Scientist: The surface this binder covers is a largely helical, hydrophobic stretch of an L-2-amino-thiazoline-4-carboxylic acid hydrolase-like protein from Panacagrimonas, with charged residues at one end.

The target sequence is: MAISPYELYKAQAEILVPVVRALLEEMGPERTHALVSKAIGPYFHDMGKTIYPQLGGADFGAKINELWKMYNVDGTFDYTIEQQNDKSLYARVDRCGFAEMYRGLNAPELGFLLCCGQDYPLTDGMHDGAVMQRPKTMMQGHDHCEFRWDVHEDPAQRSAERGKELARVSVEQLRLLAKEAAKKKAPTAQ

The starting minibinder, 86 residues long, is: NDLIDKLLIANFILSILALLVAIVDEMGDDGDPEKLAKAVAKVVKALIKEVKKFSDDFDEKQQKQVKKQLDKLKSFLKSYGFDVDD

In silico complex, binder last:
């Protein structure tokens, strides 16, 4: 691969963080969340749809394993595959280069929307039955990331699980946007 | 390999463009435009450089979409007194 996913995401962050900060000041967390999510999510979904058939592997779990390898060509993550079968992959991350990068921009709160949050439309685009659940991220401040991908063959169950996870994530995205907005109000000496 | 590189580049450029266009469309409704327009103008200047750098990696449909979106951004920014020509 001639292009580094890390370097592209870093360039994206360096471009987007200042403009999203200005947007947040102008219209607040709720409008910013809606506008950003509607604008960029579909492109990550399209990328997921297009990239998935290009991944090696005979089944879903093998393809997600290959996705990790692709994103990690420069050692962006210290990750461990904890479980894998034909319909699932569970991973733990003990170092996330994207979280380190967003903290270098003093913007992990924005990284949870702009970077971590886009893994959900990416997953949805890759496979109609797939659901990603991620209760912990280092971007949020946890000491590790916990990833779970599962294929649900029942469309109603898949939709319920996607909806439940997206609702949980949206609440946290809004909380972190509000936290980012509060930093500019009074970056105290504490 | 080569197709994956083009997908990553397209996502990088097109997602930024889409957000900038969405911001511009929102500002036309009721925004306070000047500080946000200045931030958008700065990004558009940087993005024009990236578009030129990666121009050969876009297919015909993507090139047309990029041109359309950049023209919209340039026109809007000009109305606020910003010239972002390359």

How do they fit together?

Colleague: Every structure and binding outcome discussed here is a computational prediction, not a measurement. The binder's first helix makes most of the contacts, running from target Met70 past target Tyr43 to target Arg31. Its second helix covers target Ile15, Val19 and Ala22. I mark target residues as such, and all others belong to the binder. Each step is compared with the parent sequence, the best design so far.

Scientist: What does Leu3Val+Leu19Met+Ala22Asn do?

Colleague: It is predicted to bind far worse, so the parent sequence stays. Leu3 originally rests on target Gln54, Leu19 on target Val36 and Ala39, and Ala22 on target Leu35. Polar asparagine may suit that leucine poorly, but the variant has no reliable placement to check this against.

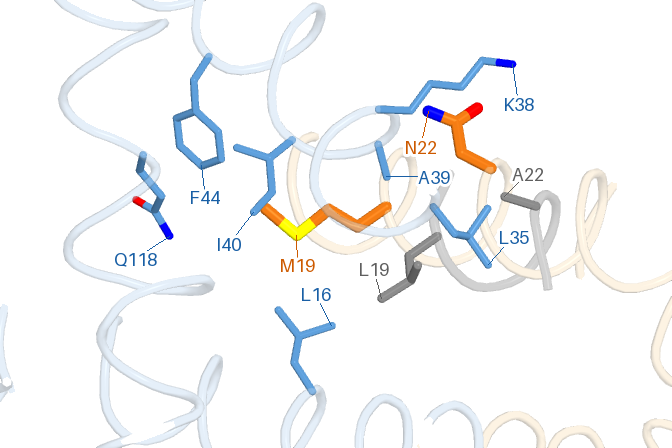
Leu19Met+Ala22Asn near target Leu35, Ala39 and Ile40, with old side chains gray, new ones orange and target residues blue. Dashes in these pictures mark polar contacts in a single prediction; the discussion ignores those that don't recur across predictions.

Scientist: And Ile4Val+Glu26Arg?

Colleague: This too is predicted to bind far worse, and is dropped. Ile4 lies against target Gln54 and Met70, while Glu26 forms a salt bridge with target Arg31. The new arrangement is uncertain, though arginine facing arginine could turn attraction into repulsion.

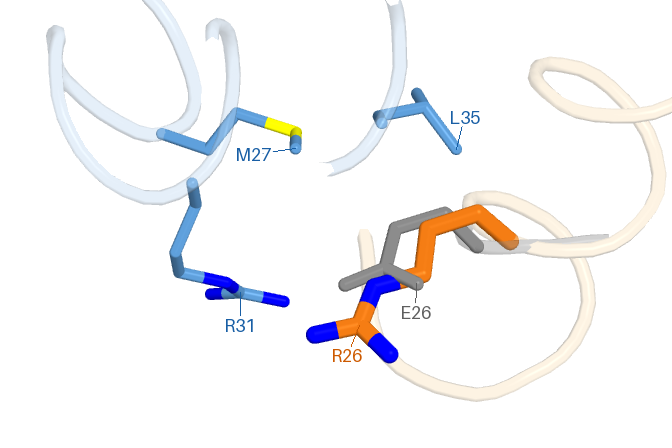
Glu26Arg beside target Met27, Arg31 and Leu35.

Scientist: How about Leu8Met+Gln69His?

Colleague: Predicted binding is about the same, so neither is kept. Leu8 only grazes the surface, whereas methionine settles against target Pro5, Met47, Ile51, Met70 and Tyr71. Position 69, in the third helix, brushes target Tyr43 either way, but Gln65 loses its hydrogen bond to that tyrosine. Gains and losses may cancel.

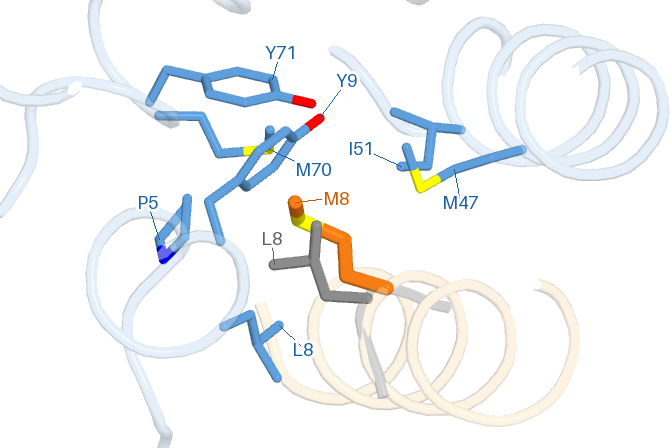
Leu8Met among target Pro5, Met47, Met70 and Tyr71.

Scientist: What happens with Leu19Phe+Ala39Pro+Gln65Tyr?

Colleague: The design is predicted to bind far worse and is set aside. Phe19 adds contacts with target Leu16, Val19 and Val20, but Tyr65 gives up the hydrogen bond to target Tyr43, and position 39 moves from target Val19 to target Ala22. Proline may distort the second helix, or the phenylalanine may crowd the interface.

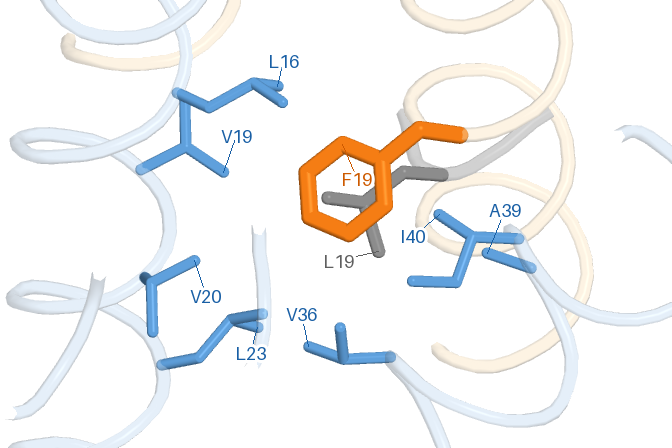
Leu19Phe with target Leu16, Val19, Val20, Val36 and Ala39.

Scientist: And Leu7Phe+Lys35Phe?

Colleague: Predicted binding is far worse, and the parent sequence stands. Position 7 keeps target Ile51 but trades target Thr50 for target Met47. In the second helix, Lys35 pairs with target Glu25, whereas phenylalanine leans on target Ala22. That contact may be a poor substitute for a salt bridge.

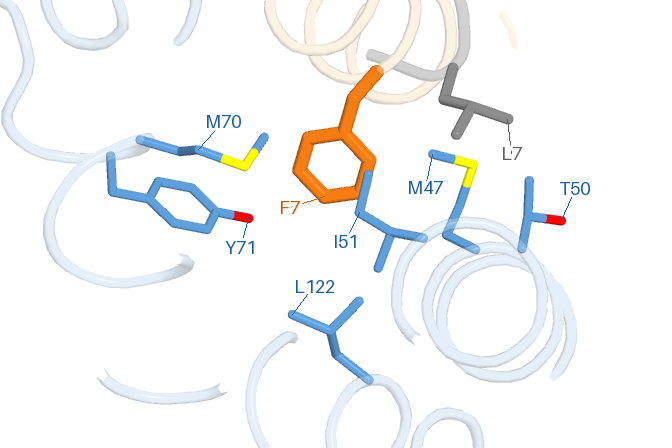
Leu7Phe near target Met47, Thr50 and Ile51.

Scientist: What comes of Phe12His+Pro33Asn?

Colleague: It is predicted to bind far better and becomes the parent sequence. His12 keeps phenylalanine's contacts with target Leu8, Ala11 and Gln12 but leaves target Ile15. In the loop, Asn33 just reaches target Glu26, where proline has no stable partner. These small changes do not explain so large a gain. A smaller, polar ring may suit target Gln12, or the loop may relax, but neither replacement is tested alone.

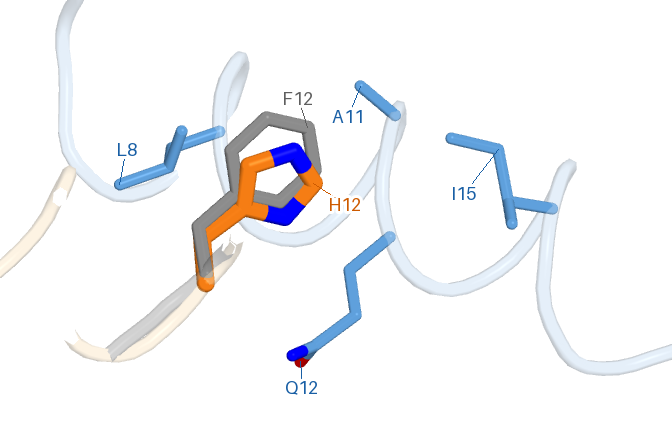
Phe12His with target Leu8, Ala11, Gln12 and Ile15.

Scientist: How does Ala18Asn+Leu19Ile fare?

Colleague: It is predicted to bind far worse, so both are discarded. Asn18 stays against target Tyr43 and adds a hydrogen bond to the backbone of target Ala39. Ile19 leaves target Val36 and picks up target Leu16 and Ile40, while Leu7 loses target Ile51. A new hydrogen bond is no guarantee of better predicted binding.

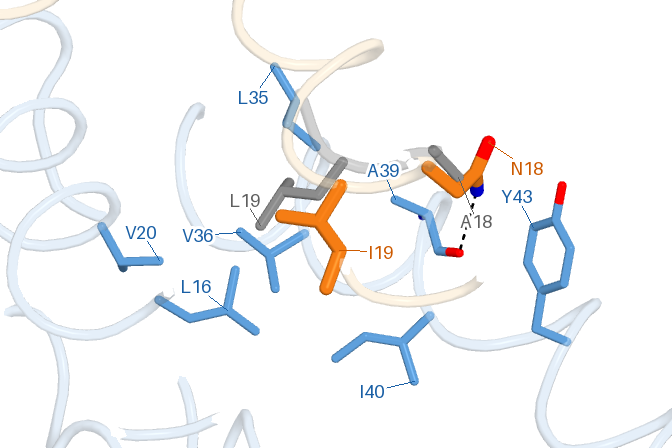
Ala18Asn+Leu19Ile beside target Leu16, Ala39, Ile40 and Tyr43.

Scientist: What about Ala10Gly+Gln65Arg?

Colleague: That pair is predicted to bind worse and is not kept. Arg65 preserves the hydrogen bond to target Tyr43, and position 10 has no lasting contact before or after. Leu7 again loses target Ile51. The contacts explain little, though flexible glycine could destabilize the first helix.

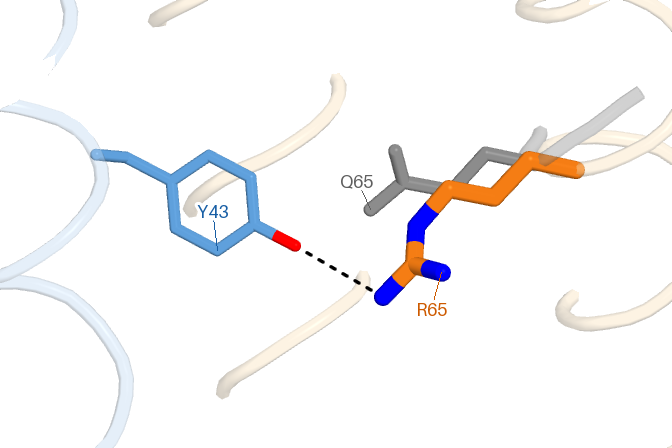
Gln65Arg beside target Tyr43.

Scientist: And Ala22Val+Glu26Leu+Asp32His?

Colleague: Worse predicted binding leaves the parent sequence in place. Val22 still meets target Leu35, and His32 loses a faint contact with target Glu26. Leu26 retains target Met27 but loses target Leu35 and the salt bridge to target Arg31, so the missing charge is a plausible cause.

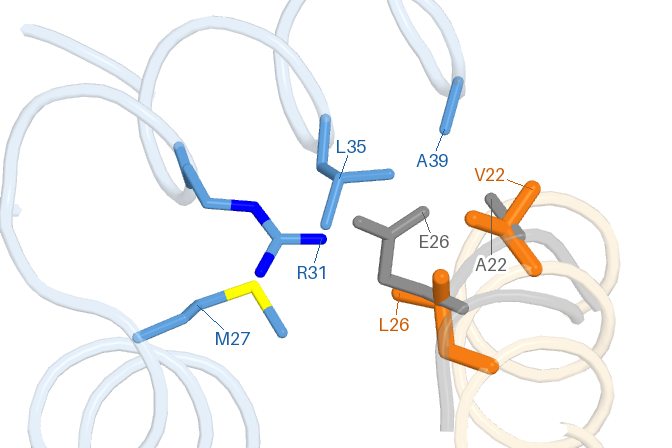
Ala22Val+Glu26Leu near target Met27, Arg31 and Leu35.

Scientist: What does Leu19Ile+Ala39Val give?

Colleague: It is predicted to bind about as well, and is not carried forward. Ile19 exchanges target Val36 and Ala39 for target Leu16 and Ile40. Val39 keeps target Val19 and adds target Pro18 and Ala22. Since isoleucine is tolerated here, Ala18Asn may account for the earlier loss, unless Val39 is compensating.

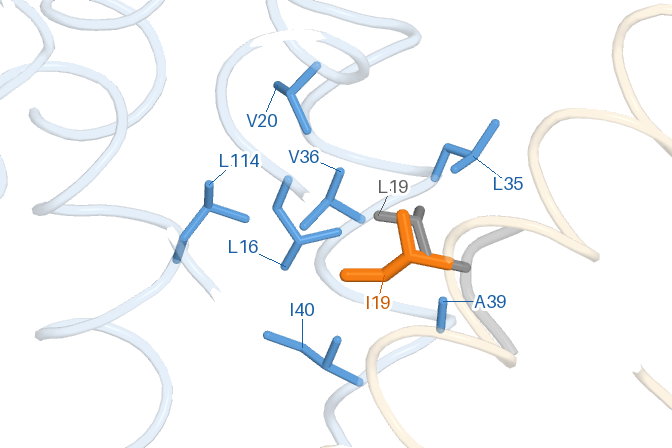
Leu19Ile among target Leu16, Val36, Ala39 and Ile40.

Scientist: How about Leu8Tyr+Ala22Phe?

Colleague: This variant is predicted to bind far worse and is dropped. In the parent sequence, Leu8 touches target Pro5 and Met47, and Ala22 touches target Leu35. The rings may be too bulky, but no dependable complex emerges to show it.

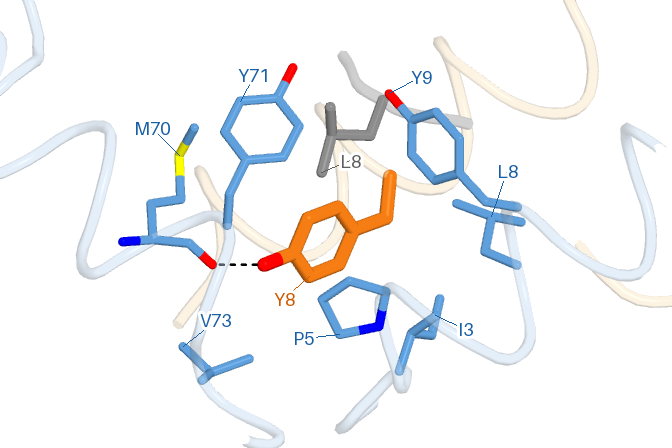
Leu8Tyr near target Pro5, Tyr9, Met70 and Tyr71.

Scientist: And Leu8Gly+Ile16Val?

Colleague: Again predicted binding is far worse, and neither stays. Gly8 loses target Pro5 and Met47, while Val16 holds target Ile15 but no longer reaches target Gln12 or Leu16. Both replacements remove hydrophobic surface and are less favorable in a helix, which probably contributes.

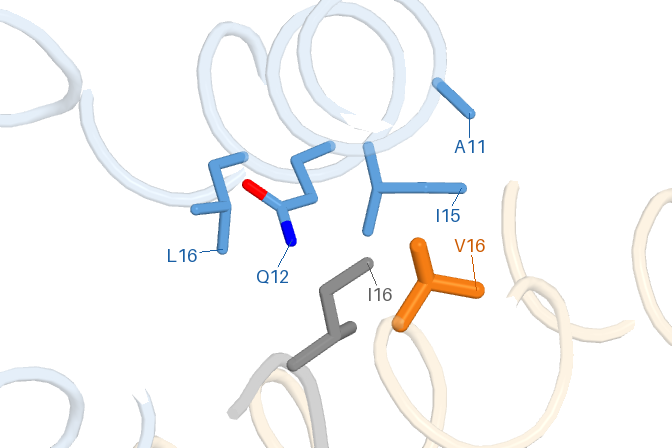
Ile16Val with target Gln12, Ile15 and Leu16.

Scientist: What happens with Ile4Trp+Glu26Asp+Ala46Ile?

Colleague: It is predicted to bind better, and all three join the parent sequence. Trp4 keeps target Ile51 and Met70, gives up target Gln54, and adds target Met47, Leu67 and Tyr71, a hydrophobic cluster that plausibly suits a broad ring. Asp26 preserves the salt bridge to target Arg31. Ile46 reaches from the second helix to target Ile15, which alanine does not. The step cannot separate their contributions.

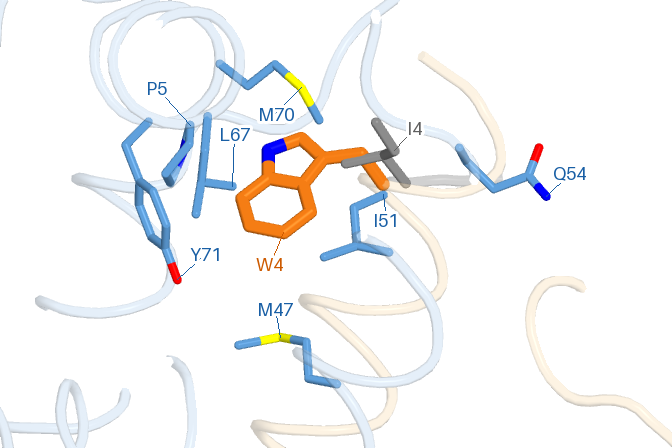
Ile4Trp among target Met47, Ile51, Leu67, Met70 and Tyr71.

Scientist: What about Leu8Phe+Ser15Thr?

Colleague: The result is predicted to bind worse, so it is set aside. Position 8 moves from target Pro5 and Tyr9 to target Met47, Ile51 and Tyr71, while Trp4 loses target Met47, Ile51 and Leu67. The two rings seem to compete for one patch. Thr15 also trades target Tyr43 for target Phe44.

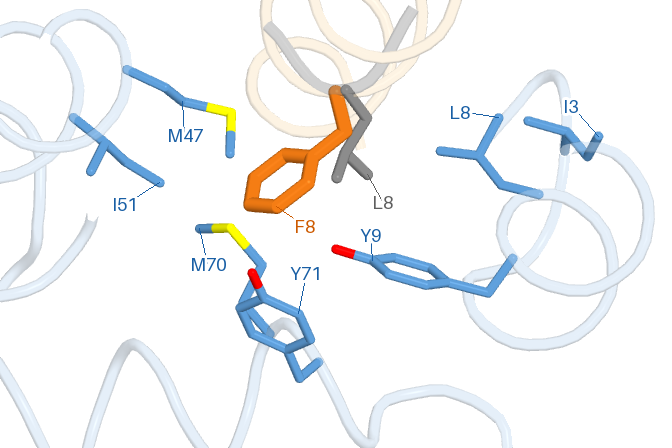
Leu8Phe near target Tyr9, Met47, Ile51 and Tyr71.

Scientist: And Leu7His+Leu19Gln?

Colleague: It is predicted to bind far worse and is not adopted. Leu7 lies on target Met47, Thr50 and Ile51, whereas histidine only skims target Tyr43 and Met47. Gln19 loses target Val36, the binder shifts, and Asn11 loses its hydrogen bond to the backbone of target Tyr43. Polar side chains probably fit these greasy sites poorly.

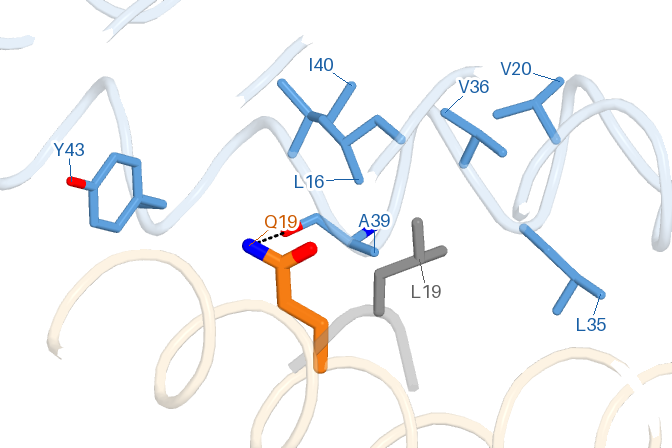
Leu19Gln beside target Leu16, Val36, Ala39 and Ile40.

Scientist: Which design comes out best overall?

Colleague: The one carrying Ile4Trp+Phe12His+Glu26Asp+Pro33Asn+Ala46Ile. It is predicted to bind far better than the start, with a confidently modelled interface.

Its sequence is: NDLWDKLLIANHILSILALLVAIVDDMGDDGDNEKLAKAVAKVVKILIKEVKKFSDDFDEKQQKQVKKQLDKLKSFLKSYGFDVDD

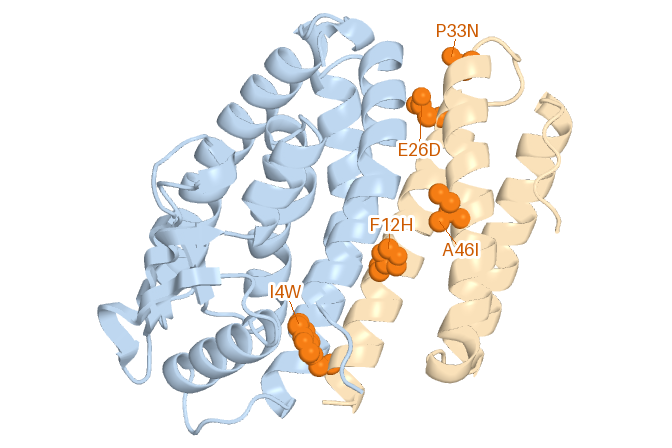
The whole final complex, with the target pale blue, the binder pale orange and side chains that differ from the start as orange spheres.

Scientist: So what does this target want from a binder?

Colleague: The predictions favor a long helix with hydrophobic anchors: Trp4 and Leu7 around target Met47 and Ile51, Ile16 on target Ile15 and Leu16, and leucine, or perhaps isoleucine, at 19. From the second helix, Leu36, Ala39, Val43 and Ile46 cover the strip from target Ile15 to target Leu23.

They also favor well-placed polar groups: histidine at 12 together with asparagine at 33, an acid at 26 for target Arg31, lysine at 35 for target Glu25, and hydrogen bonds from Asn11 and Gln65 to target Tyr43.

Because the replacements come in groups, the cautions are inferences. The predictions lean against losing either salt bridge, enlarging the alanines at 18 and 22, making 7 or 19 polar, placing an aromatic ring at 7, 8 or 19, and putting glycine or proline within the helices.